Scientist: What surface does this 64-residue minibinder cover on the Laminin G-like domain of Drosophila Neural-cadherin?

The target is: TIPTTFKAQSYVKYALSFEPDRFSTQVQLRFRTREEYGELFRVSDQHNREYGILEIKDGHLHFRYNLNSLRTEEKDLWLNAIVVNDGQWHVVKVNRYGSAATLELDGGEGRRYNETFEFVGHQWLLVDKQEGVYAGGKAEYTGVRTFEVYADYQKSCLDDIRLEGKHLPLPPAMNGTQWGQATMARNLEKGC

The starting binder is: GIEVYENPKYLVSRVKLPSGDEYVLVLKKAESGNEDDDEIYIYDEDNKERKITRKEYEEYLAKA

The predicted pose of the binder on its target:
């Protein structure tokens, strides 16, 4: 794979060529940053009421998700003992099964892993394959109905994005795979 | 078909019927260790939750 540098006000919007599973969510990607903040990847329904967001906040990796479209009941699964903005490449893997999730960094040994055990409340997330899948970006840059995005992912790199184990393209090197197209992309540079 | 997920507190069964309809059965294991105290819920595709009996739970599993 060829990594992509995300500059200020950058993002990728995807259109998927498959139907994402509603019960489970699986996201894996490589990232490299020295920034304390940045949204890496998100999935949502058409209206951003149900979502899963992988982000860095204060140098820590977070997976925030909400499955209740009528009333926000956000869960925040994060690695509070590990900073990830050390300028090195890292692999993150998120798995959600119903209302429970796991978050794993670089193979997940020790404090590089966290999970919830609770199967409580809503269990389904309907990912909109046309409007609900993004890498990077703030809501104000993308025209997407607002998420509360803390900060854009900038001066930073992504590589090898996989949703349900399926490769998504990273422009400008690649605009499409058999699993999806990058339908909108801004302020990206080939390489890292 | 049935896909099962289990952890120390829960036994979760994702049931997909031949019709294509799906539901999820969530069994919360009682702290007492007594199966009669387990709480069991069914969730349909609209995220509607209903608490069910163990007899109903076994009936839903058998439909798969």
């Amino acid at each position: 794979t060829i990594p992509t540098t995300f500059k200020a006000q950058s993002y990728v919007k995807y259109a998927l060529s498959f139907e994402p599973d509603r019960f489970s969510t699986q996201v894996q990607l490589r990232f490299r940053t020295r920034e304390e903040y940045g949204e890496l990847f998100r999935v949502s329904d058409q209206h951003n009421r149900e979502y899963g967001i992988l982000e860095i906040k204060d140098g820590h990796l977070h997976f925030r998700y909400n499955l209740n479209s009528l009333r926000t009941e956000e869960k925040d699964l994060w690695l509070n003992a590990i900073v990830v903005n050390d300028g090195q490449w890292h692999v993150v893997k998120v798995n959600r099964y119903g209302s429970a999730a796991t978050l794993e960094l670089d193979g997940g040994e020790g404090r590089r892993y966290n999970e919830t055990f609770e199967f409580v409340g809503h269990q389904w997330l309907l990912v909109d394959k046309q409007e609900g899948v993004y890498a990077g970006g703030k809501a104000e840059y993308t025209g997407v109905r607002t998420f509360e995005v803390y900060a854009d992912y900038q001066k930073s790199c992504l590589d090898d994005i996989r949703l349900e184990g399926k490769h998504l393209p990273l422009p400008p090197a690649m605009n499409g795979t058999q699993w999806g197209q990058a339908t909108m992309a801004r302020n990206l540079e080939k390489g890292c | 078909g049935i896909e099962v997920y289990e952890n120390p507190k829960y036994l979760v069964s994702r049931v997909k019927l031949p019709s294509g309809d799906e539901y999820v059965l969530v069994l919360k294991k009682a702290e007492s260790g007594n199966e009669d105290d387990d709480e069991i819920y069914i969730y349909d595709e609209d995220n509607k939750e209903r608490k069910i009996t163990r007899k109903e739970y076994e009936e839903y599993l058998a439909k798969a």

Colleague: Mostly loops. The target offers aromatic Phe23, Tyr97, Phe117, Phe119 and Trp124, alongside charged Asp21, Arg22 and Glu118. Every structure and outcome here is computed, with no experimental confirmation.

Scientist: Is K63L affinity-enhancing, affinity-reducing or neutral?

Colleague: Neutral, as predicted. Neither lysine nor leucine at this binder helix position keeps in contact with the target. The start remains our working design.

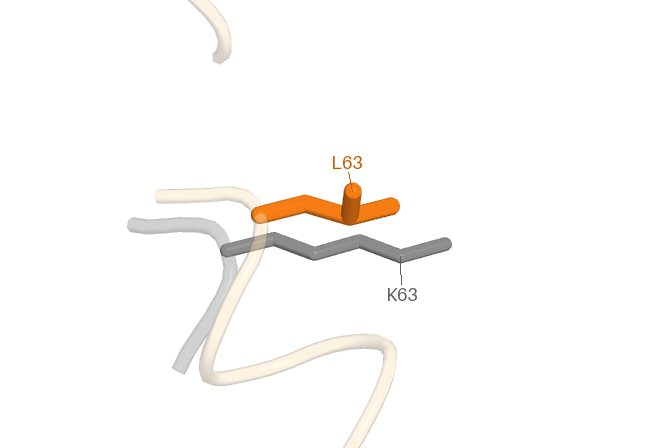
K63L, with the old side chain gray and the new orange; target residues, blue in other close-ups, are too distant to appear. The close-ups each come from a single predicted structure, whose polar contacts are dashed; only those that persist from model to model count as bonds in the text.

Scientist: Would Y5R+Y43F make the binder better?

Colleague: Probably not; it looks unchanged, so neither substitution stays. In the binder's first strand, Arg5 keeps tyrosine's contact with target Tyr97 but loses Phe23. In its fourth, Phe43 still rests against target Gly121 and Gln123 but lacks the hydroxyl that bonds to Gly121's backbone. That bond seems dispensable.

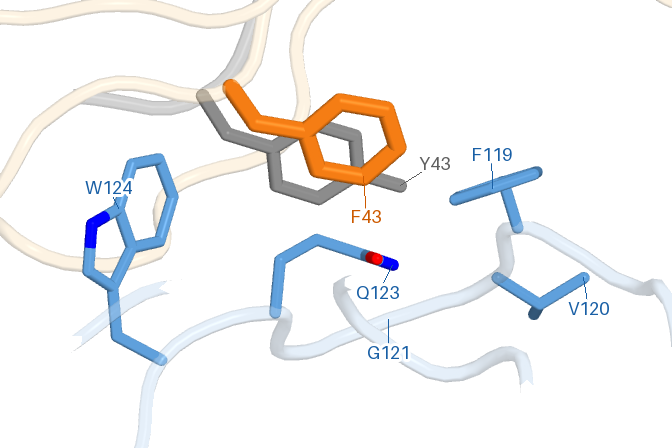
Y43F beside target Gly121, Gln123 and Trp124.

Scientist: I need something at least as good as the working design. Does N7G+R14E clear that bar?

Colleague: No, it is predicted to fall short. Binder Asn7 normally hydrogen-bonds to target Phe117's backbone, while second-strand Arg14 pairs with target Asp21 and touches Phe23. The mutant cannot be placed reliably. Glutamate may repel Asp21, but the glycine could also be responsible.

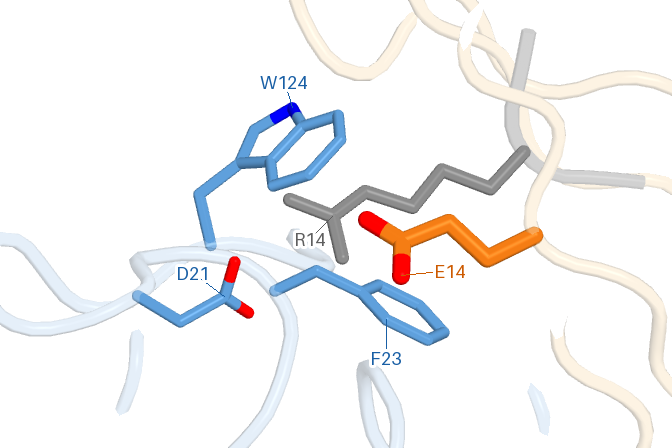
R14E with target Asp21, Phe23 and Trp124.

Scientist: Where does R14Y land relative to the working design?

Colleague: On par in the prediction, so arginine stays. Tyrosine gives up the salt bridge to target Asp21, keeps Phe23 and adds Trp124. Aromatic packing may compensate, though contacts shift elsewhere too.

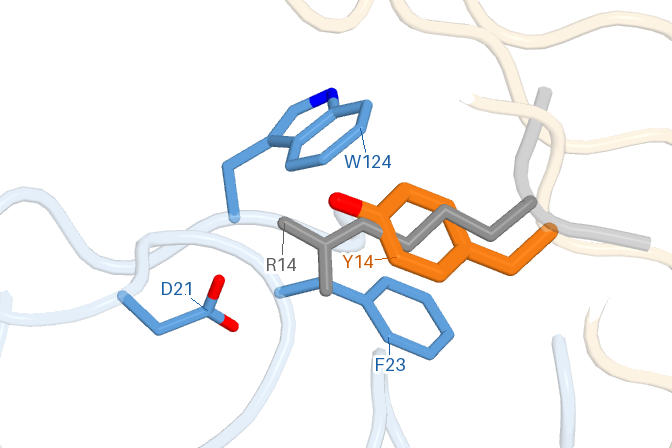
R14Y near target Asp21, Phe23 and Trp124.

Scientist: What is your best estimate: does V24A+E45L strengthen, weaken or preserve binding?

Colleague: Strengthens, by this estimate, and it becomes the working design. Binder loop residue 45 trades a salt bridge with target Arg22 for packing against Trp124. Third-strand Ala24 touches target Phe23 and Trp124, as valine does. Covering the tryptophan may be worth more than the charge pair, but neither substitution is tested alone.

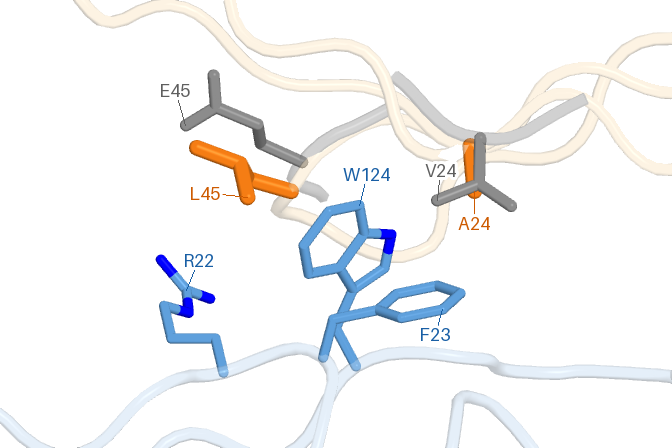
V24A+E45L with target Arg22, Phe23 and Trp124.

Scientist: How would you classify Y5G+N7I?

Colleague: As affinity-reducing in the prediction. In the working design, Tyr5 lies against target Tyr97 and Phe119; glycine only grazes Phe119. Binder Ile7 loses asparagine's hydrogen bond to target Phe117 and finds no lasting contact. Together they probably loosen the first strand's hold.

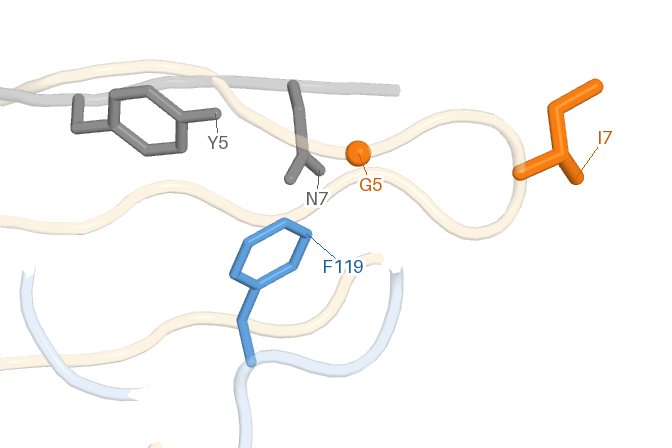
Y5G+N7I near target Phe119, with the old binder laid onto the new pose.

Scientist: Would N7M+Y10L be an improvement?

Colleague: Probably not; it looks far worse. The binder's second-strand Tyr10 hydrogen-bonds to target Glu118 and lies against it and Phe119. Neither new side chain can supply the hydrogen bonds of binder Asn7 and Tyr10. That may explain it, although the mutant has no trustworthy bound arrangement to inspect.

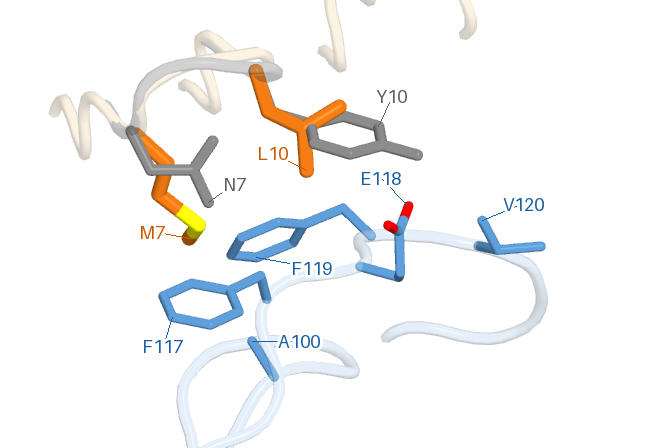
N7M+Y10L laid onto the earlier design's pose, near target Phe117, Glu118 and Phe119.

Scientist: Does R14K at least match the working design?

Colleague: No, its predicted binding falls short. Lysine keeps the salt bridge to target Asp21 and the Phe23 contact, and even reaches Trp124. The contacts don't explain the loss, but positive charge alone seems insufficient.

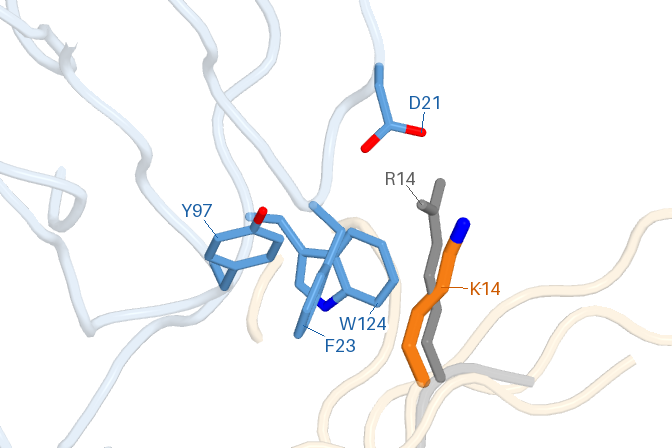
R14K among target Asp21, Phe23, Tyr97 and Trp124.

Scientist: Where does E3Q+L45P land?

Colleague: On par, by the prediction, so it isn't adopted. Either residue at binder position 3, in the first strand, merely brushes target Tyr97. Pro45 keeps leucine's contact with target Trp124 and also meets Arg22, suggesting that this loop accepts another nonpolar shape.

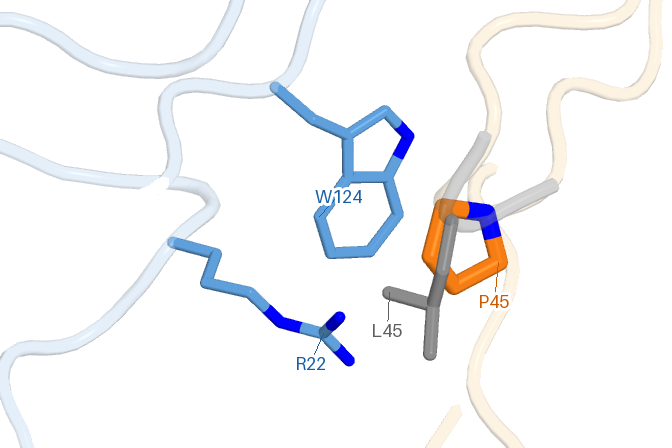
L45P beside target Arg22 and Trp124.

Scientist: Do you expect R14P+L45E to strengthen, weaken or preserve binding?

Colleague: I expect it to weaken binding. Binder Pro14 keeps target Phe23 but loses Asp21, and proline generally suits strands poorly. Binder Glu45 regains the salt bridge to target Arg22 while leaving Trp124. Either substitution could carry the cost.

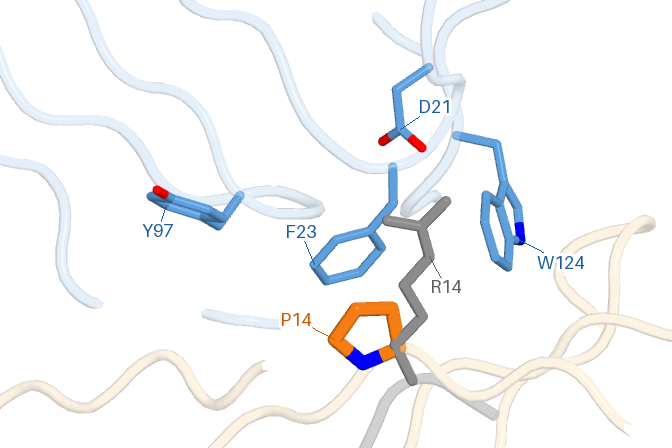
R14P with target Asp21, Phe23, Tyr97 and Trp124.

Scientist: Which class does Y5F+R14L fall into?

Colleague: Strongly affinity-reducing, as modelled. The binder loses Tyr5's hydroxyl, on a ring touching target Tyr97 and Phe119, and the charge that pairs with target Asp21. With no dependable placement for the mutant, I can't say what contacts replace these or divide the blame.

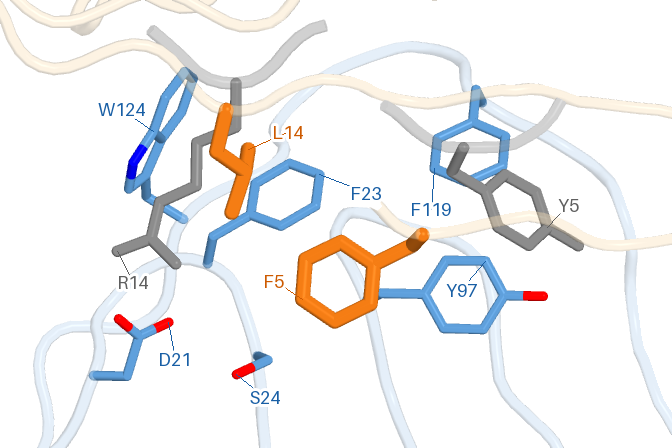
Y5F+R14L with target Asp21, Phe23, Tyr97 and Phe119.

Scientist: Would Y43V+N47Q make the binder better?

Colleague: Probably, yes, and it becomes the working design. Binder Val43 drops tyrosine's contact with target Gly121, keeps Gln123 and adds a hydrogen bond from its own backbone to Trp124. Fifth-strand Gln47 keeps asparagine's bonds to the target backbone at Gln123 and Trp124, loses one to His122 and gains one to Leu67's backbone. Valine favors strands, which may help align the binder's backbone.

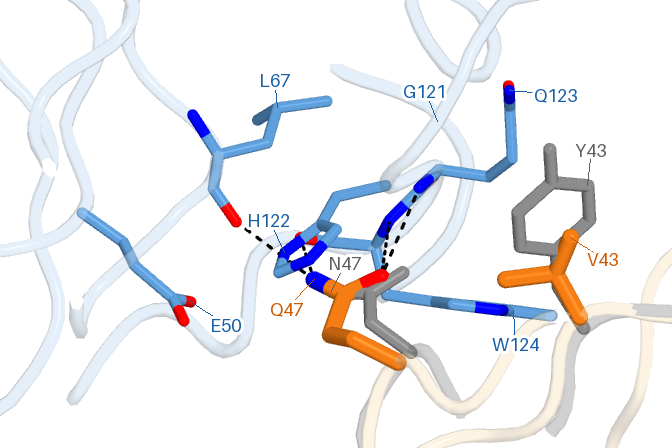
Y43V+N47Q with target Leu67, Gly121, His122, Gln123 and Trp124.

Scientist: Does Q47N clear the bar set by that design?

Colleague: Yes, and it is predicted to surpass it, so it is carried forward. Restored Asn47 loses the bond to target Leu67 but still lies against His122 and Trp124 and bonds to the backbone of Gln123 and Trp124. The contacts don't explain the gain; perhaps the shorter side chain is easier to hold in place. This reversal also isolates Y43V as beneficial.

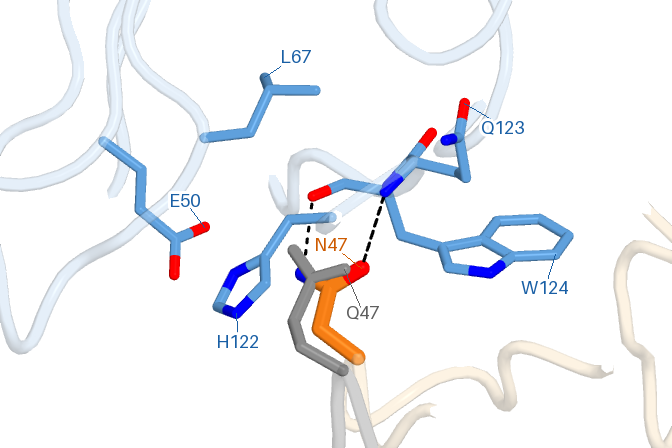
Q47N near target Leu67, His122, Gln123 and Trp124.

Scientist: Where does R14I stand against this working design?

Colleague: Below it, in the prediction. Isoleucine still touches target Phe23 but cannot pair with Asp21. Unlike tyrosine in the starting background, it gains no Trp124 contact that might offset this. Binder Val26 also slips away from target Phe119 and Gln123.

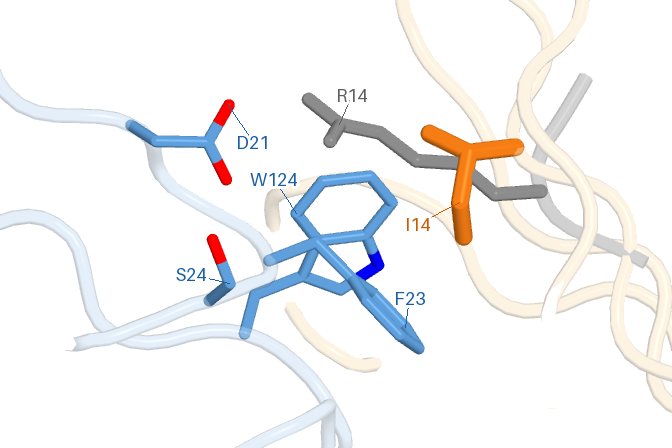
R14I beside target Asp21, Phe23, Ser24 and Trp124.

Scientist: What is your estimate for binding with V26R+V43T?

Colleague: Greatly weakened, by this estimate. The binder's third-strand Val26 sits against target Phe119 and Gln123. Arginine keeps both, adds Val120 and bonds to Phe119's backbone, while binder Thr43 retains valine's contacts. Elsewhere, binder Asn7 and Ala24 lose packing against target Phe117 and Trp124, respectively. Burying polar groups or fitting arginine's bulk may cost more than the new contacts repay.

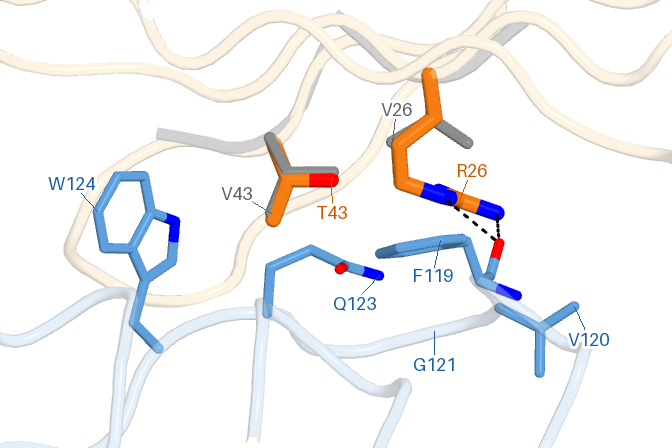
V26R+V43T with target Phe119, Val120, Gln123 and Trp124.

Scientist: Is Y5V+D44M enhancing, reducing or neutral for affinity?

Colleague: Sharply reducing, according to the prediction. Binder Tyr5 here touches target Phe23 and Tyr97; valine reaches only Tyr97. Fourth-strand Met44 keeps aspartate's backbone bond to target Trp124. The earlier Arg5 mutant also loses Phe23 without an overall penalty, so the contacts alone don't account for this drop.

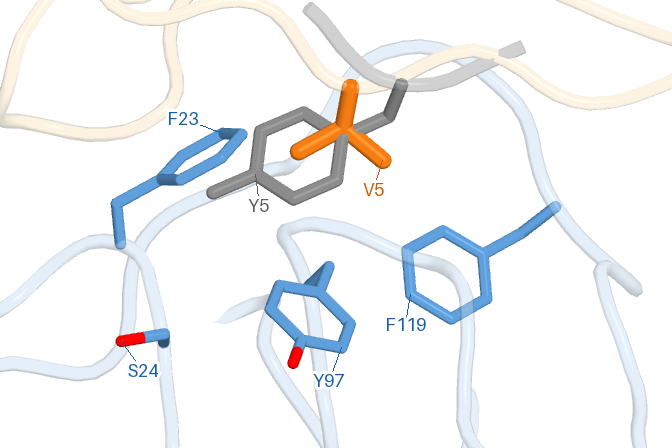
Y5V near target Phe23, Tyr97 and Phe119.

Scientist: Which design comes out best overall?

Colleague: V24A+Y43V+E45L, predicted to bind far better than the start, with a confidently modelled interface.

Its sequence is: GIEVYENPKYLVSRVKLPSGDEYALVLKKAESGNEDDDEIYIVDLDNKERKITRKEYEEYLAKA

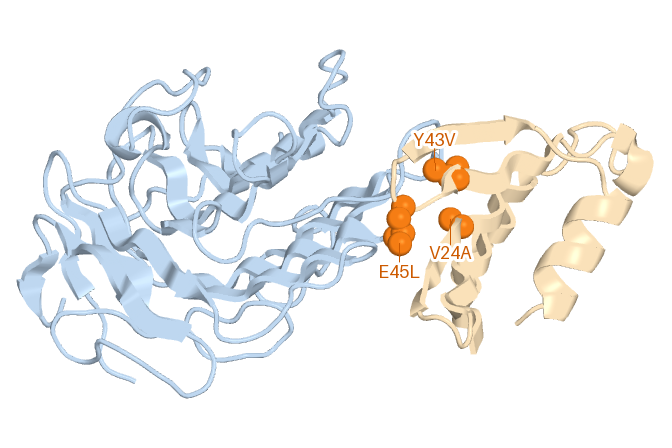
The whole final complex, target pale blue and binder pale orange, with the V24A+Y43V+E45L side chains as orange spheres.

Scientist: What does this target want from a binder?

Colleague: The predictions favor nonpolar packing and backbone hydrogen bonds around target Gln123 and Trp124. On the binder, that means Ala24 and Leu45, supported as a pair, valine over tyrosine at 43, and asparagine over glutamine at 47, with the backbones of 43 and 44 bonding to target Trp124.

They also favor binder Arg14 against target Asp21 and Phe23; of its replacements, only tyrosine holds level. Along target Phe117 to Phe119, they support keeping the binder's hydrogen-bonding Asn7 and Tyr10 and compact, nonpolar Val26, plus Tyr5 beside target Tyr97, although that evidence comes from paired substitutions.

They disfavor lysine or isoleucine at binder position 14, stripping the polar groups from 7 and 10 together, and making 26 and 43 polar together, even when doing so adds contacts.